The target is the YlxR domain-containing protein of Segniliparus rotundus.

Target sequence: MNSRFFDRPGPSAPHVPIRTCVGCRQRMPASALLRTAIVRQEASEVLVLDFSRRLGGRGAWVCPKSACVLAAGRKKAFARALRHPGTVDCSAVLDEVAAIEEQTK

Starting antibody Fv, numbered sequentially along each chain: VH: EVQLVESGGGLVQPGRSLKLSCLASGSTFSTYRMKWIRQAPGKGLEWVASISPLRGLTYYADTVKGRFTISRDNARNTLYLQMTSLRSEDTALYYCAAQPVLSYYMGFDFWGPGTVVTVSS VL: EIVLTQSPTTMAASPGEKVTLNCLASSSVNDITWYQQKSGASPKLWIYGTSNLASGVPNRFSGSGSGTSYSLAISSMEAEDVATYYCLHSYYYSLWTFGAGTKLELK

Backbone model:
Amino acid sequence: MNSRFFDRPGPSAPHVPIRTCVGCRQRMPASALLRTAIVRQEASEVLVLDFSRRLGGRGAWVCPKSACVLAAGRKKAFARALRHPGTVDCSAVLDEVAAIEEQTK
Amino acid sequence: EVQLVESGGGLVQPGRSLKLSCLASGSTFSTYRMKWIRQAPGKGLEWVASISPLRGLTYYADTVKGRFTISRDNARNTLYLQMTSLRSEDTALYYCAAQPVLSYYMGFDFWGPGTVVTVSS
Amino acid sequence: EIVLTQSPTTMAASPGEKVTLNCLASSSVNDITWYQQKSGASPKLWIYGTSNLASGVPNRFSGSGSGTSYSLAISSMEAEDVATYYCLHSYYYSLWTFGAGTKLELK
Repeated sequence: MNSRFFDRPGPSAPHVPIRTCVGCRQRMPASALLRTAIVRQEASEVLVLDFSRRLGGRGAWVCPKSACVLAAGRKKAFARALRHPGTVDCSAVLDEVAAIEEQTK
Repeated sequence: EVQLVESGGGLVQPGRSLKLSCLASGSTFSTYRMKWIRQAPGKGLEWVASISPLRGLTYYADTVKGRFTISRDNARNTLYLQMTSLRSEDTALYYCAAQPVLSYYMGFDFWGPGTVVTVSS
Repeated sequence: EIVLTQSPTTMAASPGEKVTLNCLASSSVNDITWYQQKSGASPKLWIYGTSNLASGVPNRFSGSGSGTSYSLAISSMEAEDVATYYCLHSYYYSLWTFGAGTKLELK
């Protein structure tokens, strides 16, 4: 993981809210986490990374670690955090987070 | 830094097939989102297909679903577009593009020069 | 399905003039990306996340907007800014919808 992208903001930055990783359950500044949200396309709902943090609806926050995404998937933590009535497929988020890990190694 | 070079374009008759390749140079091809974007002569940009990093989940524009298949070979740093049942509307310059997953924080992507596909009787 | 309508279709500006290019979405979107394409060249990422300048983009460019209405502005037109500008939206990083483009010319 490249820490420069996920380190805390500089000293003059506004207050950053605290969020809980849905995988490991650790609390940390939102700047250290990735926001996920559900996007609807036709009859499908897809969990995606929301880098801009501008996607509507509820968000679920996760460490930029594939282990946390996997743990959240096994525990159905994305569905709970998003208050989604069905199963939530995290495979797209997992591919993207695993790629982040490789790029920041 | 990544350089992309497309190949495999050409003149084909309607109903035929063609396979485009895009060779990437540089490290970490497997970690990039890859896309095909096309541009018909004198027209704007049109997204065709995308493939996610690593295992490669695929996405297609409605205009090409069922006819085109995007794939990647990470060992060979190559992106493919298999085109079947080609129509005259598929005539375009086909660009290969690479987007790092963190591109929202980094502010860049990479495009090849494109390869020309002409579908004509 | 989101449709992006760019206006004007063609625009000419003299050196030093302020330029504003518009992108209207058919329904509310989260953000807009802009690409610059010079004649005979591949597109270049220009503005991402509505307002962030891509690497190497001059500070005379800016992006703004929210909801359905977005714009790219040039505070002072330069000859090198002659190009076609495309706005883009994607709900997924993989699903892309382009506007038809605005051709910016030197007057």

All structures and binding effects described here are computational predictions rather than measurements.

The first trial combines heavy-chain p.Leu57Phe and p.Met106Ile with light-chain p.Tyr91Phe, and on first assessment it seems to hurt predicted binding badly. In CDR-H2, Phe57 lies against target Ser91 and Ala92 as the leucine does, while heavy-chain Ser52 loses its hydrogen bond to target Asp95. Position 106 has no stable target contact in either form. In CDR-L3, removing the hydroxyl of Tyr91 leaves a ring that only grazes target Val39. The starting design remains the baseline.

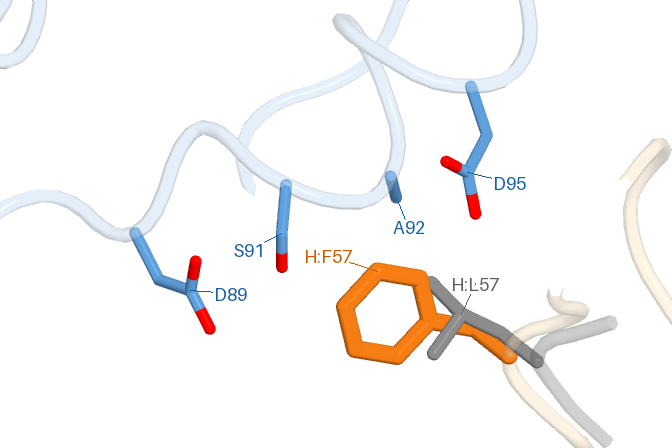
Heavy-chain p.Leu57Phe near target Ser91, Ala92 and Asp95, with the old side chain gray, the new one orange and target residues blue. Only one of the repeated predictions is pictured each time, with dashes for its possible hydrogen bonds; the text follows the consensus of the predictions, so the two can differ.

With heavy-chain p.Leu57Phe and light-chain p.Tyr92Val and p.Leu95Ile, the baseline is predicted to be outperformed as a binder. Val92 keeps the tyrosine's contact with target Val48 but gives up Gln41 and Val46, and Ile95 still meets Gln41. Heavy-chain Pro53 and Leu54 gain contacts with target Glu96 and Asp95, and framework Lys65 forms a salt bridge with target Glu42. Phe57 keeps its contacts and the Ser52 hydrogen bond is again lost, so neither change alone is likely to explain the previous result. All three mutations enter the baseline.

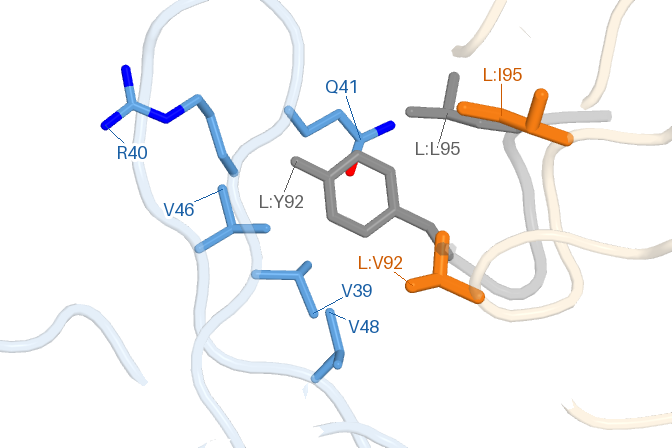
Light-chain p.Tyr92Val and p.Leu95Ile beside target Val39, Gln41, Val46 and Val48.

For light-chain p.Asn30Thr, p.Tyr91Phe and p.Tyr93Phe, the prediction is that binding is sharply down. Asn30, in CDR-L1, rests on target Arg54 and Leu55 and makes a backbone hydrogen bond with Arg54, whereas threonine scarcely reaches either. Phe93 still lies against target Phe51 but lacks the hydroxyl that bonds to its backbone. Phe91 keeps target Val39 and adds Gln41, which apparently cannot offset the lost polar contacts. The baseline stands.

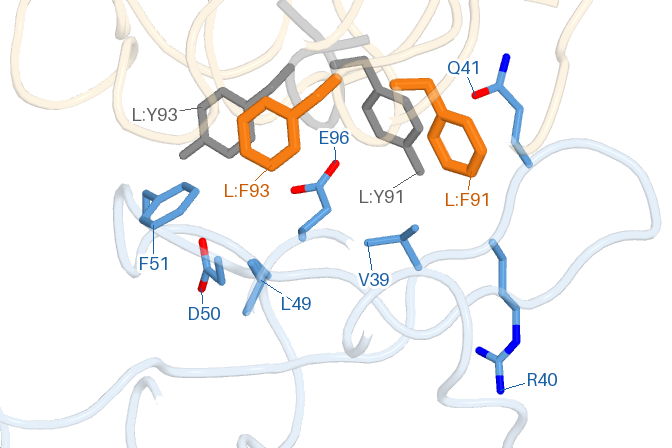
Light-chain p.Tyr93Phe and p.Tyr91Phe with target Val39, Gln41, Leu49 and Phe51.

When heavy-chain p.Arg33Ser, p.Pro53Ile and p.Phe57Tyr are introduced, predicted affinity falls steeply. The variant has no reliable docked structure, so only the baseline contacts can guide interpretation. Arg33, in CDR-H1, forms a salt bridge with target Glu96 that serine cannot make. Pro53 fits against Glu96 and Ala99 on the target's C-terminal helix, where isoleucine may be too bulky or may loosen the loop. None of the three is retained.

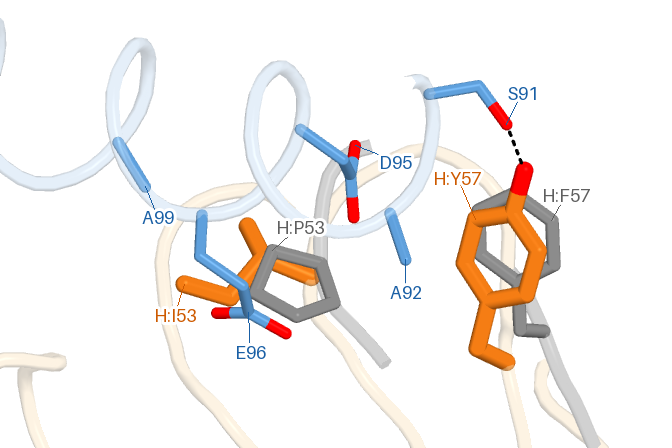
Heavy-chain p.Phe57Tyr and p.Pro53Ile along target Ser91, Ala92, Glu96 and Ala99.

The main effect of heavy-chain p.Tyr104Glu with light-chain p.Asn30Pro is a much weaker predicted interaction. Tyr104, in CDR-H3, covers target Phe51 and Ser52, while glutamate, a poor partner for an aromatic surface, only brushes Phe51. Pro30 keeps contact with target Arg54 but loses the backbone hydrogen bond and Leu55. Heavy-chain Val101 also slips away from target Phe51 and Glu96. The baseline is unchanged.

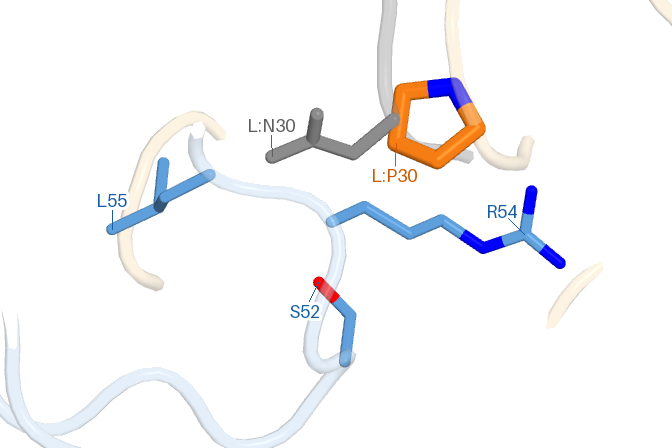
Light-chain p.Asn30Pro beside target Ser52, Arg54 and Leu55.

Following heavy-chain p.Arg55Leu and light-chain p.Asn30Tyr, the modelled complex is far less stable, and its arrangement is uncertain. In the baseline, Arg55 lies against target Asp95 and pairs with its charge, which leucine cannot do. Tyrosine also brings a large ring to the place where the small Asn30 meets target Arg54 and Leu55. Either change could be responsible, and both are discarded.

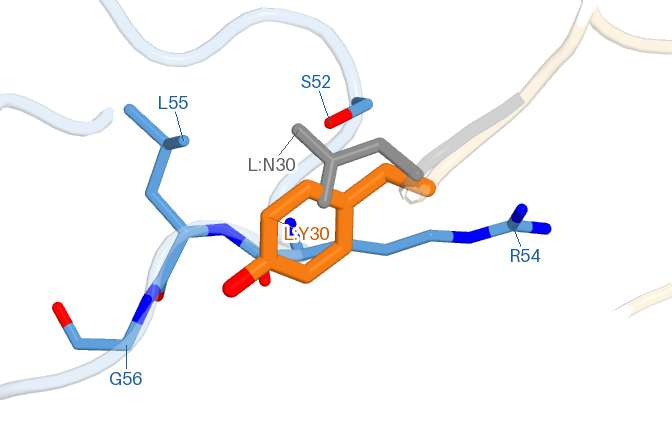
Light-chain p.Asn30Tyr near target Arg54, Leu55 and Gly56, with the variant laid onto the earlier design's pose.

Heavy-chain p.Tyr32Thr with p.Arg55Ser appears, in the model, to harm binding severely. Again no dependable complex emerges. Tyr32 only skims target Gln103, though it may support CDR-H1. Serine, like leucine, removes the positive charge facing target Asp95, which suggests that this acidic site favors arginine, although neither trial isolates it. The baseline is kept.

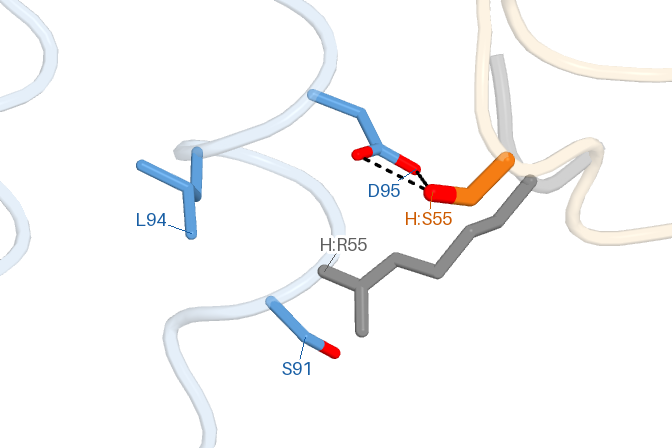
Heavy-chain p.Arg55Ser facing target Ser91, Leu94 and Asp95.

If heavy-chain p.Tyr59Leu and light-chain p.Asp31Gly and p.Tyr91Glu are adopted, the baseline is expected to be much the better binder. Leu59 gains a contact with target Gln41, but Gly31 gives up the aspartate's marginal contact with target Ser52 and Arg54. Glu91 leaves target Val39 and only just reaches Leu55. Exchanging a ring for a charge beside these nonpolar residues is plausibly costly. The set is dropped.

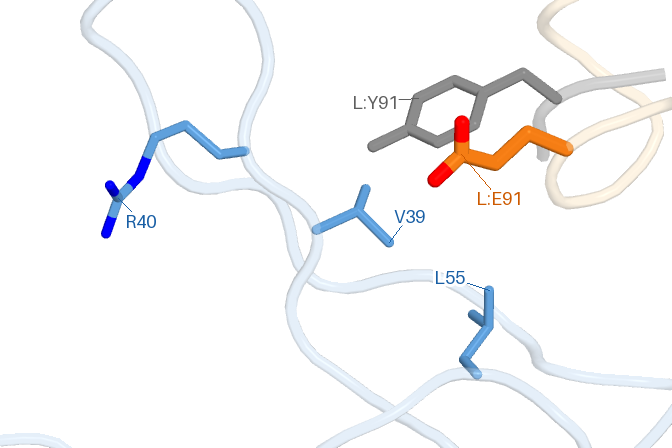
Light-chain p.Tyr91Glu near target Val39, Arg40 and Leu55.

The computed verdict on heavy-chain p.Leu102Asn with light-chain p.Tyr93Met and p.Ile95Thr is that binding is far lower. Leu102 occupies a hydrophobic cluster of target Phe5, Phe6, Phe51 and Ile100, which asparagine abandons to hydrogen-bond with Gln103. Met93 cannot bond to the Phe51 backbone as tyrosine does, and Thr95 hardly meets target Gln41. Heavy-chain Thr31 also loses contacts with the C-terminal helix. New hydrogen bonds from CDR-H2 to target Asp95 seem a poor exchange, and the baseline stays.

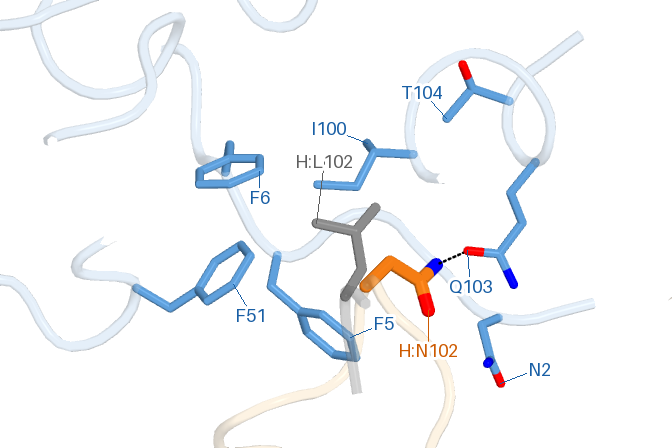
Heavy-chain p.Leu102Asn among target Phe5, Phe6, Phe51, Ile100 and Gln103.

When heavy-chain p.Thr31Ser, p.Arg33Tyr and p.Pro53Thr enter the binder, expected affinity drops greatly. The variant cannot be placed on the target with confidence. All three original residues face the C-terminal helix: Thr31 touches target Ala99 and Glu102 and hydrogen-bonds with Gln103, while Arg33 and Pro53 engage Glu96. As in the fourth trial, the salt bridge and the rigid proline disappear together, so their contributions cannot be separated. The mutations are set aside.

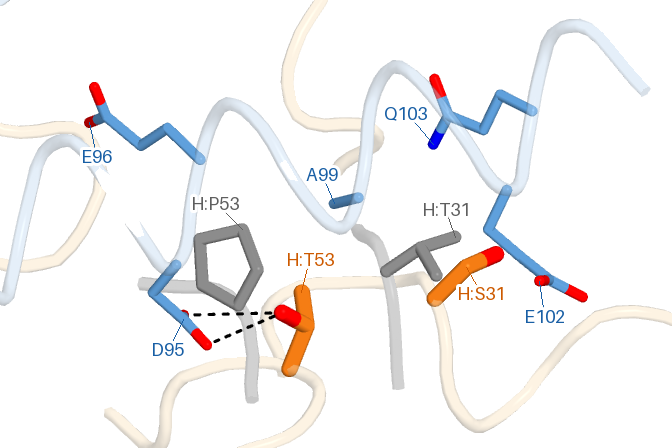
Heavy-chain p.Thr31Ser and p.Pro53Thr along target Glu96, Ala99, Glu102 and Gln103.

The key finding for heavy-chain p.Met106Ile with p.Phe108Ala is that it weakens the predicted interaction, though less than the other losses so far. Neither CDR-H3 position holds a consistent target contact before or after. Elsewhere, heavy-chain Thr31 loses its backbone hydrogen bond with target Gln103, and CDR-H2 trades packing for hydrogen bonds at target Asp95. The effect is probably indirect, perhaps because the large phenylalanine supports the loop. The baseline is retained.

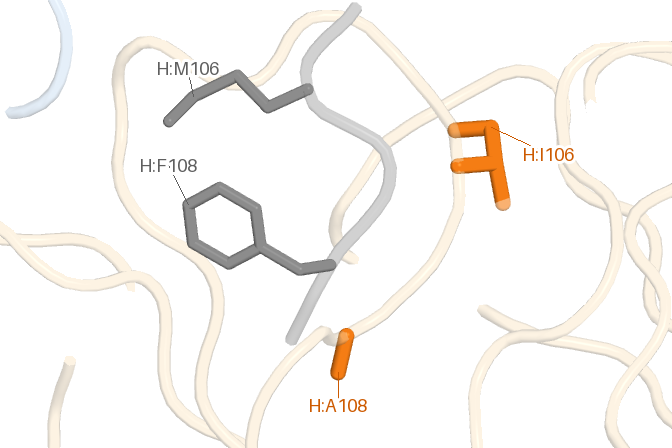
Heavy-chain p.Met106Ile and p.Phe108Ala, with the old binder laid onto the new pose and no target residue close enough to draw.

After heavy-chain p.Phe57Tyr and p.Val101Thr and light-chain p.Ile95Val, the complex is computed to be markedly less stable. Tyr57 adds a hydrogen bond to target Ser91. Thr101 preserves the valine's contacts with target Phe51, Glu96 and Ile100 and adds hydrogen bonds with Glu96 and Gln103. However, Val95 recedes from target Gln41, and heavy-chain Leu102 loses target Phe5, Phe6 and Phe51. Added hydrogen bonds again appear not to repay lost hydrophobic burial, and nothing is carried forward.

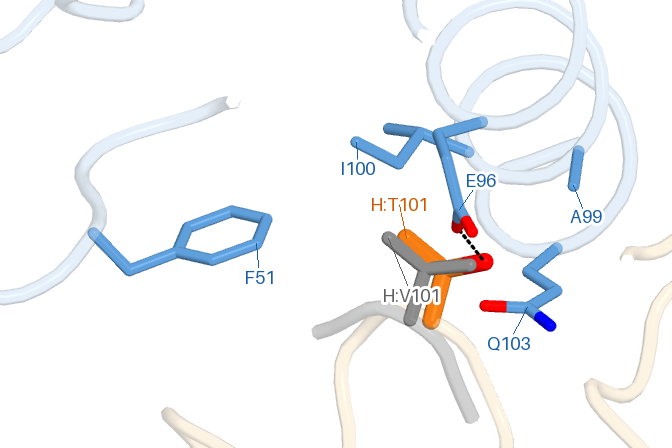
Heavy-chain p.Val101Thr with target Phe51, Glu96, Ile100 and Gln103.

On initial evaluation, heavy-chain p.Tyr59Arg with light-chain p.Asn30Glu and p.Tyr91Leu seems to impair predicted binding heavily. Arg59 gains a hydrogen bond to target Gln41, and Glu30 reproduces the asparagine's contacts with target Arg54 and Leu55. The one evident loss is that Leu91 makes only glancing contact with target Val39. This fits a preference for tyrosine there, but the contacts do not explain so large a fall. The baseline holds.

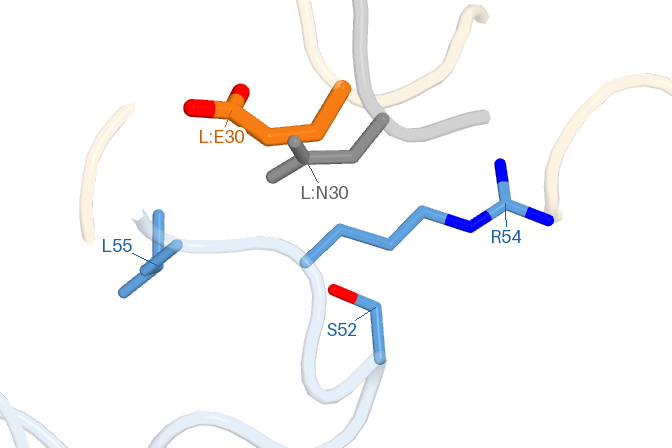
Light-chain p.Asn30Glu beside target Ser52, Arg54 and Leu55.

Once heavy-chain p.Leu54Tyr and p.Tyr105Phe are made, the baseline is predicted to be surpassed. Tyr54 keeps the leucine's contacts with target Asp95 and Ala98 and extends to Ala99, and the small alanines plausibly offer a flat surface for its ring. Phe105 stays against target Phe51 but no longer meets Phe5. Light-chain Asn30 loses its backbone hydrogen bond with target Arg54 and light-chain Ile95 leaves target Gln41, so neither contact appears essential. Both mutations join the baseline, with the credit undivided.

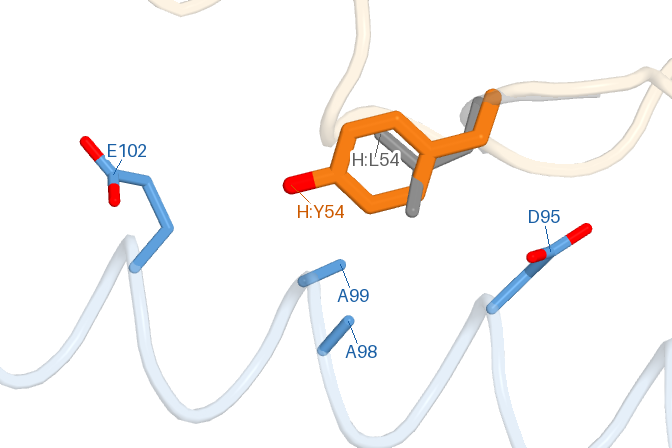
Heavy-chain p.Leu54Tyr against target Asp95, Ala98, Ala99 and Glu102.

For heavy-chain p.Pro53Phe with p.Phe105Glu, the calculation puts binding far down. No trustworthy binding geometry is obtained. Phenylalanine probably crowds the space where Pro53 meets target Glu96 and Ala99, and glutamate replaces the aromatic contact with target Phe51 by a charge. Isoleucine, threonine and phenylalanine at position 53 have each accompanied an unresolved complex, although never alone. The baseline persists.

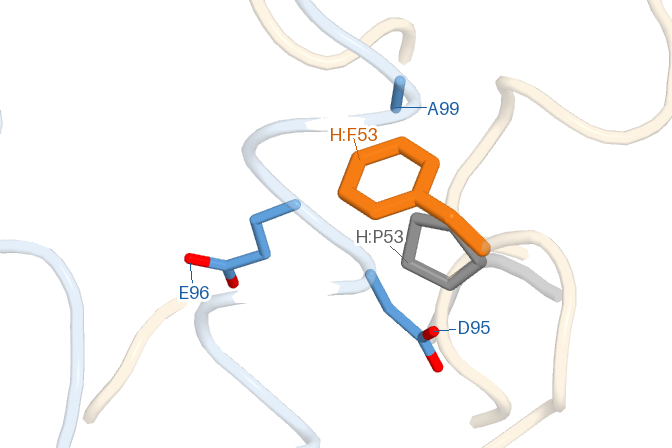
Heavy-chain p.Pro53Phe facing target Asp95, Glu96 and Ala99.

When heavy-chain p.Tyr54Arg and p.Tyr104Glu are combined with light-chain p.Val92Gly, modelled affinity declines sharply. The position of the binder is left unresolved. Arginine might complement the acidic helix, but it replaces a ring lying over target Ala98 and Ala99. Glu104 again removes an aromatic partner of target Phe51, and Gly92 has no side chain to offer target Val39 and Val48. The combined loss of nonpolar surface is a likely cause, and the variant is not pursued.

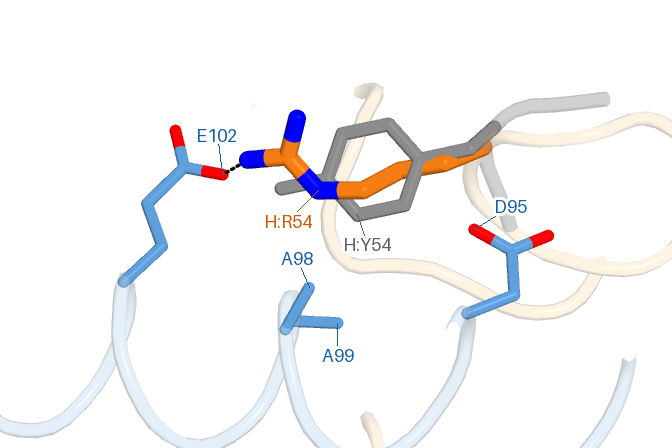
Heavy-chain p.Tyr54Arg near target Asp95, Ala98, Ala99 and Glu102.

The principal consequence of heavy-chain p.Tyr104Gly, p.Phe105Gly and p.Met106Ile is a greatly weakened predicted interaction. Both rings lie on target Phe51 in the baseline, whereas Gly104 scarcely touches it and Gly105, like Ile106, has no lasting contact. Heavy-chain Leu102 also loses target Phe5, Phe6 and Phe51. Adjacent glycines probably remove packing and make CDR-H3 more flexible at once. The baseline is again preferred.

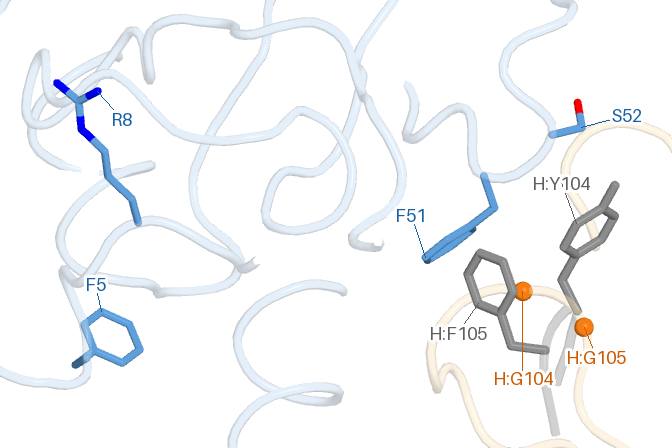
Heavy-chain p.Phe105Gly and p.Tyr104Gly near target Phe5, Arg8, Phe51 and Ser52.

Following heavy-chain p.Tyr59Gln and p.Val101Ala, the predicted complex is much less stable. Gln59 replaces the tyrosine's packing on target Gln41 with a hydrogen bond. Ala101 keeps target Ile100 and gains a backbone hydrogen bond with Gln103, but loses Phe51 and Glu96. The binder shifts, heavy-chain Leu102 leaves target Phe6 and Phe51, and light-chain Tyr93 loses its bond to the Phe51 backbone. As with threonine, this suggests that valine helps to seat its neighbor. Neither mutation is kept.

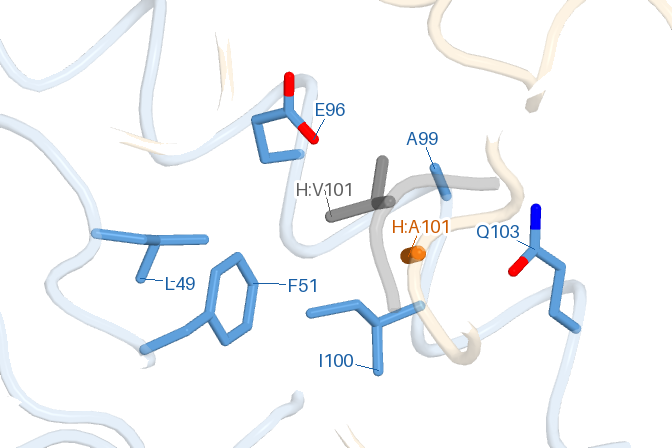
Heavy-chain p.Val101Ala among target Phe51, Glu96, Ile100 and Gln103.

The best design overall comes from the fourteenth trial and carries heavy-chain p.Leu54Tyr, p.Leu57Phe and p.Tyr105Phe with light-chain p.Tyr92Val and p.Leu95Ile. It is predicted to bind far better than the starting design, with a confidently modelled interface.

Final sequence: VH: EVQLVESGGGLVQPGRSLKLSCLASGSTFSTYRMKWIRQAPGKGLEWVASISPYRGFTYYADTVKGRFTISRDNARNTLYLQMTSLRSEDTALYYCAAQPVLSYFMGFDFWGPGTVVTVSS VL: EIVLTQSPTTMAASPGEKVTLNCLASSSVNDITWYQQKSGASPKLWIYGTSNLASGVPNRFSGSGSGTSYSLAISSMEAEDVATYYCLHSYVYSIWTFGAGTKLELK

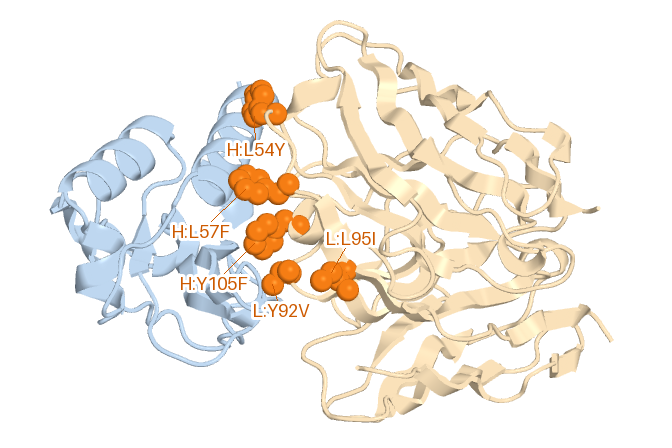
The final complex, with the target pale blue, the binder pale orange and side chains that differ from the start as orange spheres.

Although no mutation is tested alone, the predictions favor a binder centered on target Phe51 and the neighboring Phe5, Phe6 and Ile100. This patch suits aliphatic heavy-chain Val101 and Leu102, aromatic rings at heavy-chain positions 104 and 105, and light-chain Tyr93, whose hydroxyl reaches the Phe51 backbone.

Along the target's C-terminal helix, the predictions favor heavy-chain Thr31 at Gln103, Arg33 paired with Glu96, a compact Pro53, and the rings of Tyr54 and Phe57 over the alanines. Heavy-chain Arg55 is preferred beside target Asp95, although the final model shows packing there without a salt bridge. At the periphery, light-chain Tyr91 and Val92 cover target Val39 and Val48, light-chain Asn30 meets Arg54, and heavy-chain Tyr59 and Lys65 engage Gln41 and Glu42.

The predictions disfavor charges, polar groups or glycine in place of the hydrophobic CDR-H3 contacts, replacement of the arginines and proline facing the helix, and hydrogen bonds gained at the expense of nonpolar packing. They also counsel caution at heavy-chain Met106 and Phe108, where mutation can lower predicted binding without any direct target contact.